Student: The target is a MaoC-like domain-containing protein from Rhodococcus, and the site is a patch of strands with an adjoining loop.

Its sequence is: MAAEIVTIASLRVGDTATRRFVVDASAVDAYADLSDDHNPIHVDAEYAASTPFGRRVAHGMLVAGYVQSALTSLVAPGGVSKSYALELHAPTFVDSVVDATMTCVEADPRTGRAHFDVKITEVDTGTVVISGQAVVAFKKSAPGG

The starting antibody Fv is: VH: QVQLQESGPGLVKPSETLSLTCTVSGFPISSAGNHWVRQAPGKGLEWLGVIWLEGETNYNTPFTSRLTISVDTSKNQFSLKLSSVTAADTAVYYCARHGSSALAHWGQGTLVTVSS VL: EIVLTQSPDFQSVTPKEKVTITCRASQSVDIGLHWYQQKPDQSPKLLIKHISKLESGIPSRFSGSGSGTDFTLTINSLEAEDAATYYCQQDTGGTSTFGQGTKLEIK

Structure prediction before any mutation:
């Protein structure tokens, strides 16, 4: 069955979705291959153990990318990501679990744009590891209507 | 090695406040979320609430008006206060702590009886 | 509030049998579903986290599966020491609930 098309009119300020992800070694290794980013802090356990971190660290952009899944649950099908503006506050260690949360803070039928607050939180500590904003585009409404 | 130990009175009179403390050893109390869970005799587990690093709390909905969870970082302790208790609040109270993304660390539990 | 309903409430089992316990959530809990074992007069012990990830030190005869709202704990050759009460737990959305428990006893 085809999913119901999401439009700008179906969004409400305060609409929130959260998705949870396990950032295990296999996910980090797969992302290293996909992105061709084999920095040893991500892929070499012996090297990582020698650093002040002491453990392998996930790619910041892998972890940031998890917000796309949460966003999709609110806006797909129908909405298409326009922009992300994110800040990485803390490392995510391999085998951490994170919650990626998206909250609608503005939906403007005149422009066809919805704005979301982004927050990624480490489950054990409650630490916000990534925060920022995302913009999603929908088909615009006709003028005057 | 994380260890948790509950302490407090085992008997509380109806309408009074149940007060318990959990002492955490092995890690700073702020390094993970700290939880209270209870179990009435012969019954299942009931989650009460959690406190995190900056003192942020989330409580199970039925308890929001009676429950306070607080932290004392200087003693590496967190506490539970449950006001206006009745016999229905008689239970074993556990403190628990996140590890490896779930409640991996548990205290031994302490029985609190609410009786006249 | 998310309600977790376990089935069965109680089961009398024979050693070496395969045992299946189910947990149904009233709404999706994503991957935030965990399993605990509690033996008489003991604290709960974490068995499985995030549906299927076995906690360190837990025997491989335990496994978990499921998605969304329907979850299963399996014991693939029950041992006498597995007599206990088993709980599922969800922790999505910043709060948590437990299932009502499933008690396993040895025949």

How should I read the variants?

Tutor: Every structure and outcome here is a computed prediction, not a laboratory measurement. H: and L: mark the antibody's heavy and light chains, and unprefixed residues belong to the target. Numbering runs sequentially along each chain.

Student: What happens with H:S31D and L:I31D together?

Tutor: Predicted affinity falls sharply. In the starting design, H:Ser31 only grazes Thr125, while L:Ile31 rests against Arg20 and Phe21. The variant has no reliable pose, so its contacts are unknown. Replacing a nonpolar contact with a charge may be costly, but either substitution could be responsible.

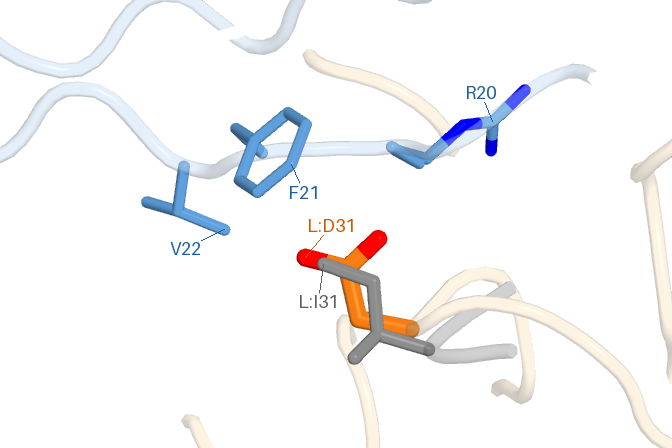
L:I31D is overlaid on the earlier pose near Arg20, Phe21 and Val22, with the old side chain gray, the new one orange and target residues blue. Dashes in these pictures mark polar contacts in a single prediction; a bond that most other predictions lack is treated as absent in the text.

Student: What about L:D30S?

Tutor: It scores far below the start, which remains the current lead. L:Asp30 lies against Arg19, forms a salt bridge with it and hydrogen-bonds to the Arg20 backbone. The serine variant cannot be placed confidently, plausibly because a neutral hydroxyl cannot replace that charge pairing.

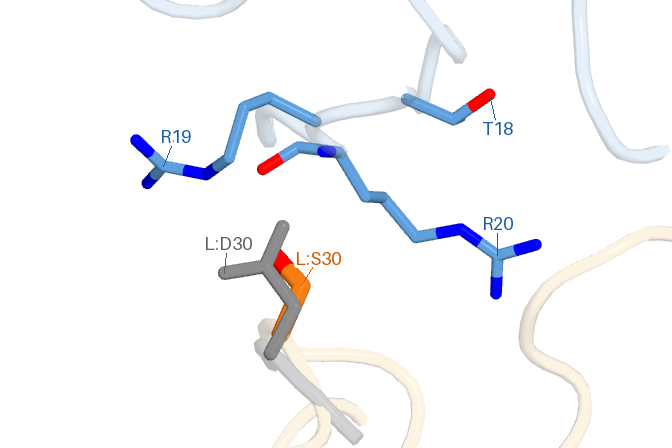
L:D30S is overlaid on the earlier pose beside Thr18, Arg19 and Arg20.

Student: How does H:H98L fare?

Tutor: It is predicted to be neutral and is not kept. H:His98 touches Asp124 and hydrogen-bonds to it. Leucine keeps the contact without the bond, suggesting that this bond adds little.

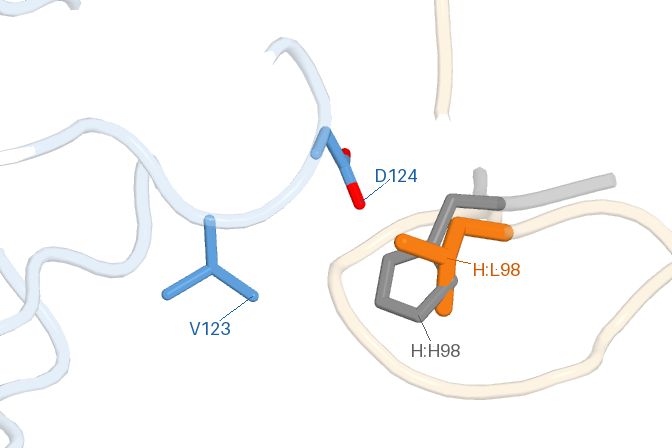
H:H98L is shown with Val123 and Asp124.

Student: And L:T92L?

Tutor: Predicted affinity rises greatly, and this becomes the current lead. L:Thr92 has no consistent partner on the target, whereas leucine reaches Thr18. Next door, L:Gly93 gains a backbone hydrogen bond to Asp99. The longer nonpolar side chain probably settles this loop against the strands.

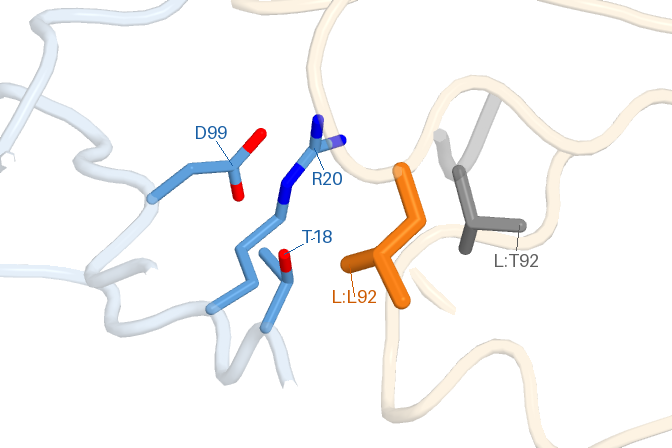
L:T92L is shown with Thr18, Arg20 and Asp99.

Student: What does pairing H:G33A with L:D91I do?

Tutor: The pair is strongly disfavored by the calculation. In the current lead, H:Gly33 bonds backbone to backbone with Asp124, and L:Asp91 holds Arg20 through a salt bridge and a backbone hydrogen bond. No dependable pose emerges for the variant. Losing the arginine's charge partner is a likely cause, though the alanine may contribute.

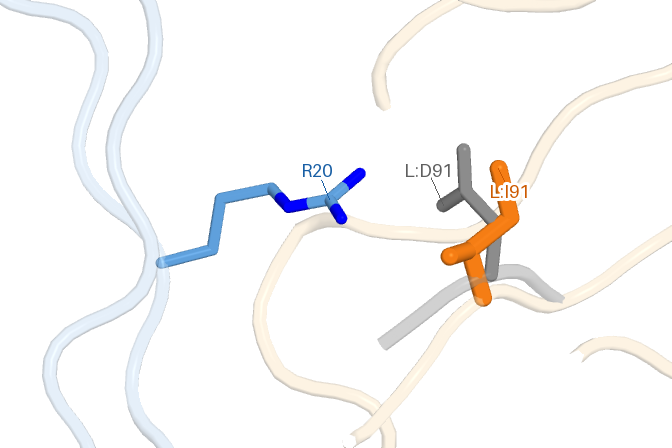
L:D91I is overlaid on the earlier pose beside Arg20.

Student: How about H:H98W with L:I31L?

Tutor: Predicted affinity decreases, so neither is kept. H:Trp98 retains the contact and hydrogen bond with Asp124 and also reaches Val123, while L:Leu31 meets Arg20 as isoleucine does. These contacts do not explain the drop or show which substitution causes it.

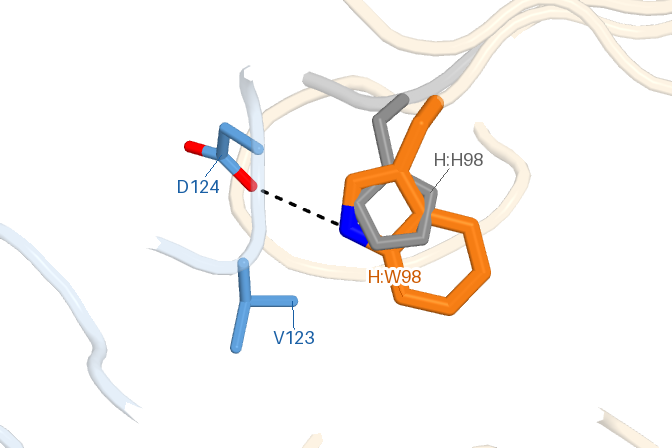
H:H98W is shown with Val123 and Asp124.

Student: What comes of L:D91H plus L:L92N?

Tutor: This variant scores far below the current lead. It removes both the carboxylate that pairs with Arg20 and the leucine that lies on Thr18, and its placement is uncertain. Either loss could matter, since histidine offers no negative charge and asparagine little nonpolar surface.

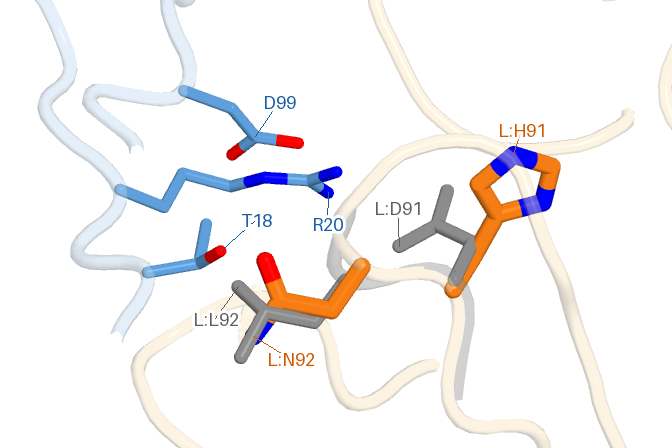
L:D91H and L:L92N are overlaid on the earlier pose near Thr18, Arg20 and Asp99.

Student: What is the effect of H:S101Y?

Tutor: Predicted affinity is essentially unchanged, so serine stays. H:Ser101 touches Val97 and makes a backbone hydrogen bond to Asp124. Tyrosine preserves these, spreads over Ser96, Glu122, Val123 and Asp124, and hydrogen-bonds to Glu122 and the Val97 backbone. Perhaps the cost of stripping water from polar groups offsets the added contact.

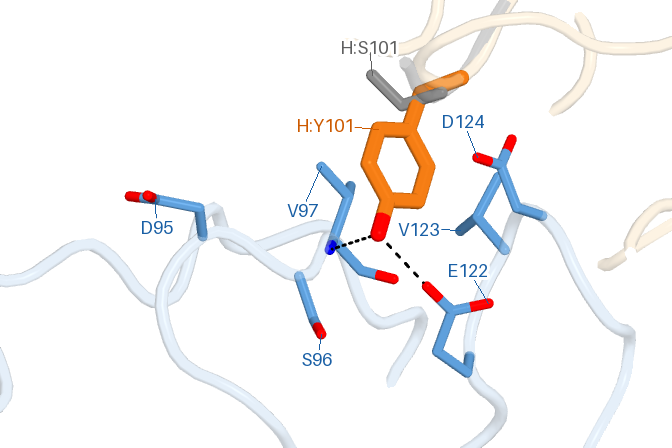
H:S101Y is shown with Asp95, Ser96, Val97, Glu122, Val123 and Asp124.

Student: And H:L53T?

Tutor: It is predicted to be beneficial and joins L:T92L in the current lead. H:Leu53 makes no lasting contact with the target. Threonine sits against Thr125 and hydrogen-bonds to that residue's backbone through both its own backbone and its hydroxyl. A small polar side chain seems to suit this exposed loop edge.

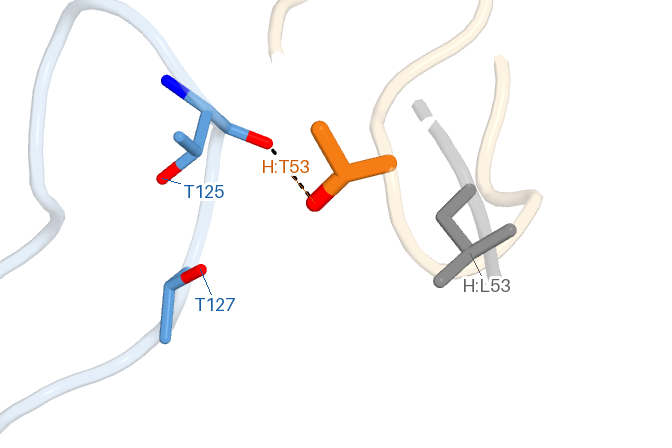
H:L53T is shown with Thr125 and Thr127.

Student: Where does H:A32Y land?

Tutor: It scores about level with the current lead and is not adopted. H:Ala32 just brushes Asp124, and tyrosine leans on it more fully. An aromatic ring against this charged residue apparently offers little.

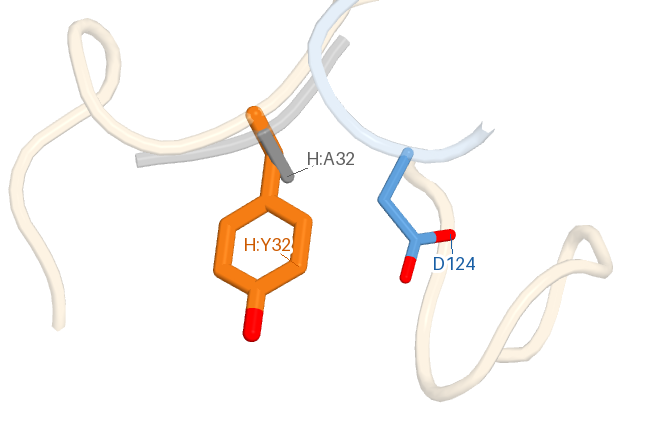
H:A32Y is shown with Asp124.

Student: What about L:G32E?

Tutor: It is predicted to be highly deleterious. L:Gly32 is only just within reach of Arg20, and the glutamate variant yields no trustworthy pose. An acid near arginine sounds attractive, but it may be too long for the space or be repelled by L:Asp91, which already pairs with Arg20.

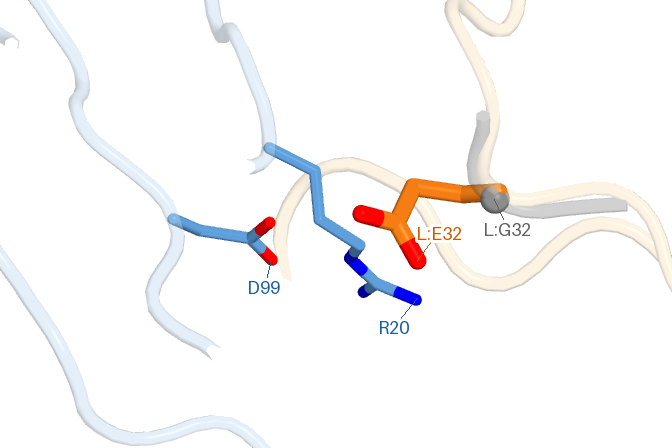
L:G32E is overlaid on the earlier pose near Arg20 and Asp99.

Student: How do H:S101G and L:G32A do together?

Tutor: Predicted affinity increases, and both enter the current lead. H:Gly101 gives up the Val97 contact but keeps the backbone hydrogen bond to Asp124, and H:Ser100 regains a backbone bond to Asp124 that it has in the starting design. L:Ala32 now nestles against Arg20, so a methyl group may fit where glutamate does not. Neither substitution appears alone, so the credit cannot be divided.

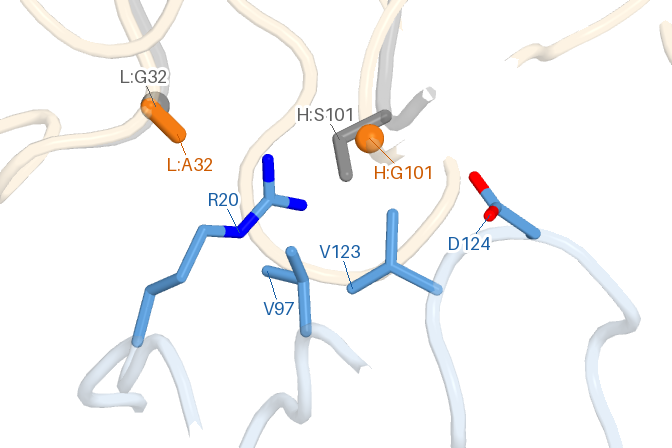
H:S101G and L:G32A are shown with Arg20, Val97, Val123 and Asp124.

Student: What happens with H:G33Q?

Tutor: It is disfavored by the calculation, and glycine stays. Glutamine keeps the backbone bond with Asp124 and adds a hydrogen bond to the Val123 backbone, while L:Ile31 picks up Phe21 and L:His50 picks up Val22. However, the backbone-to-backbone bond between H:Thr53 and Thr125 disappears, as does the bond from L:Gly93 to Asp99. The larger residue may shift the antibody at a net cost.

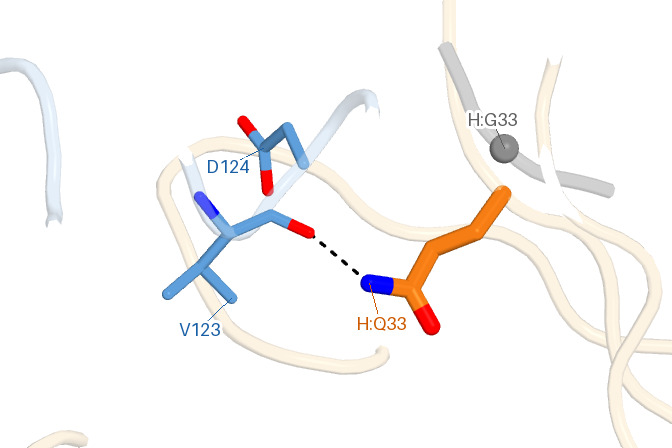
H:G33Q is shown with Val123 and Asp124.

Student: And H:H98M?

Tutor: Predicted affinity holds about steady, and histidine is retained. Methionine loses the hydrogen bond to Asp124 but lies against both it and Val123. As with leucine, the bond appears dispensable.

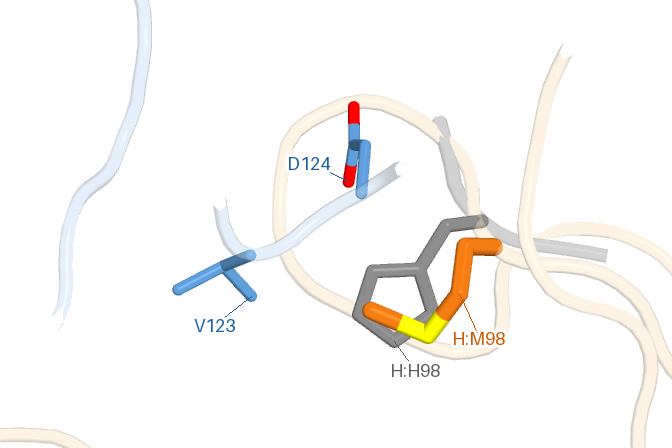
H:H98M is shown with Val123 and Asp124.

Student: How does L:I31W compare?

Tutor: Predicted affinity falls steeply. Tryptophan contacts Arg20 just as L:Ile31 does, so the contacts leave the loss unexplained. The bulky ring may simply fit this spot poorly.

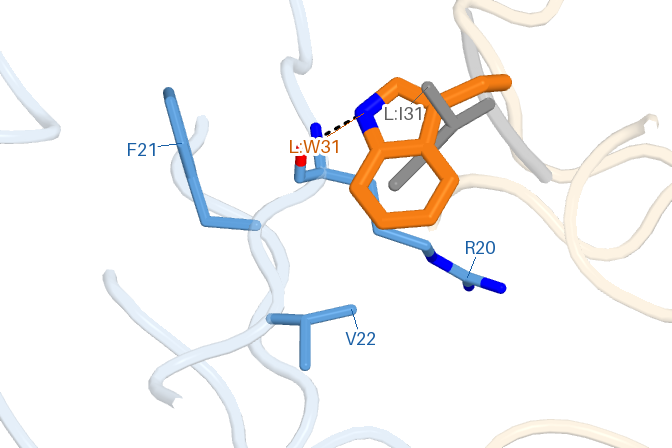
L:I31W is shown with Arg20, Phe21 and Val22.

Student: Which design comes out best overall?

Tutor: The one carrying H:L53T, H:S101G, L:G32A and L:T92L. It scores far above the start, and its interface is predicted with confidence.

Its sequence is: VH: QVQLQESGPGLVKPSETLSLTCTVSGFPISSAGNHWVRQAPGKGLEWLGVIWTEGETNYNTPFTSRLTISVDTSKNQFSLKLSSVTAADTAVYYCARHGSGALAHWGQGTLVTVSS VL: EIVLTQSPDFQSVTPKEKVTITCRASQSVDIALHWYQQKPDQSPKLLIKHISKLESGIPSRFSGSGSGTDFTLTINSLEAEDAATYYCQQDLGGTSTFGQGTKLEIK

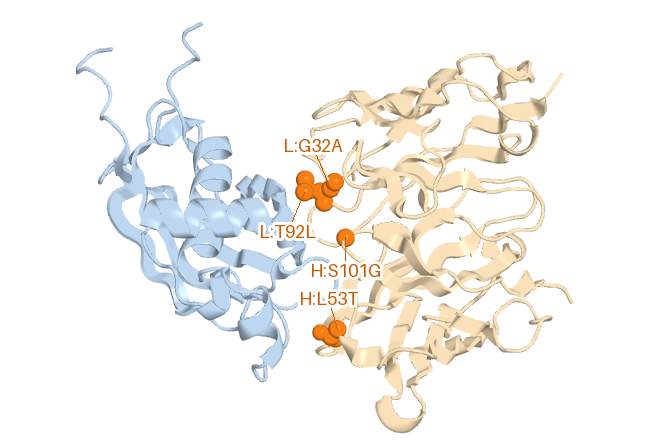
The whole final complex is shown with the target pale blue, the binder pale orange and side chains that differ from the start as orange spheres.

Student: So what does this target want from a binder?

Tutor: Along the strands, the predictions favor acidic partners for the arginines: L:Asp30 for Arg19 and, judging from paired substitutions, L:Asp91 for Arg20. They also favor moderately sized or small nonpolar side chains, with L:Leu92 on Thr18, and L:Ile31 and L:Ala32 joining L:His50 around Arg20.

At the Asp124 and Thr125 loop, they favor small residues making backbone hydrogen bonds, namely H:Gly33, H:Thr53, H:Ser100 and H:Gly101, while H:Trp52 covers Thr125 and Gly126. Leucine or methionine can stand in for H:His98, and tyrosine at H:32 or H:101 adds contact without predicted gain. The calculations argue against removing those light-chain acids, or placing tryptophan at L:31, glutamate at L:32 or glutamine at H:33.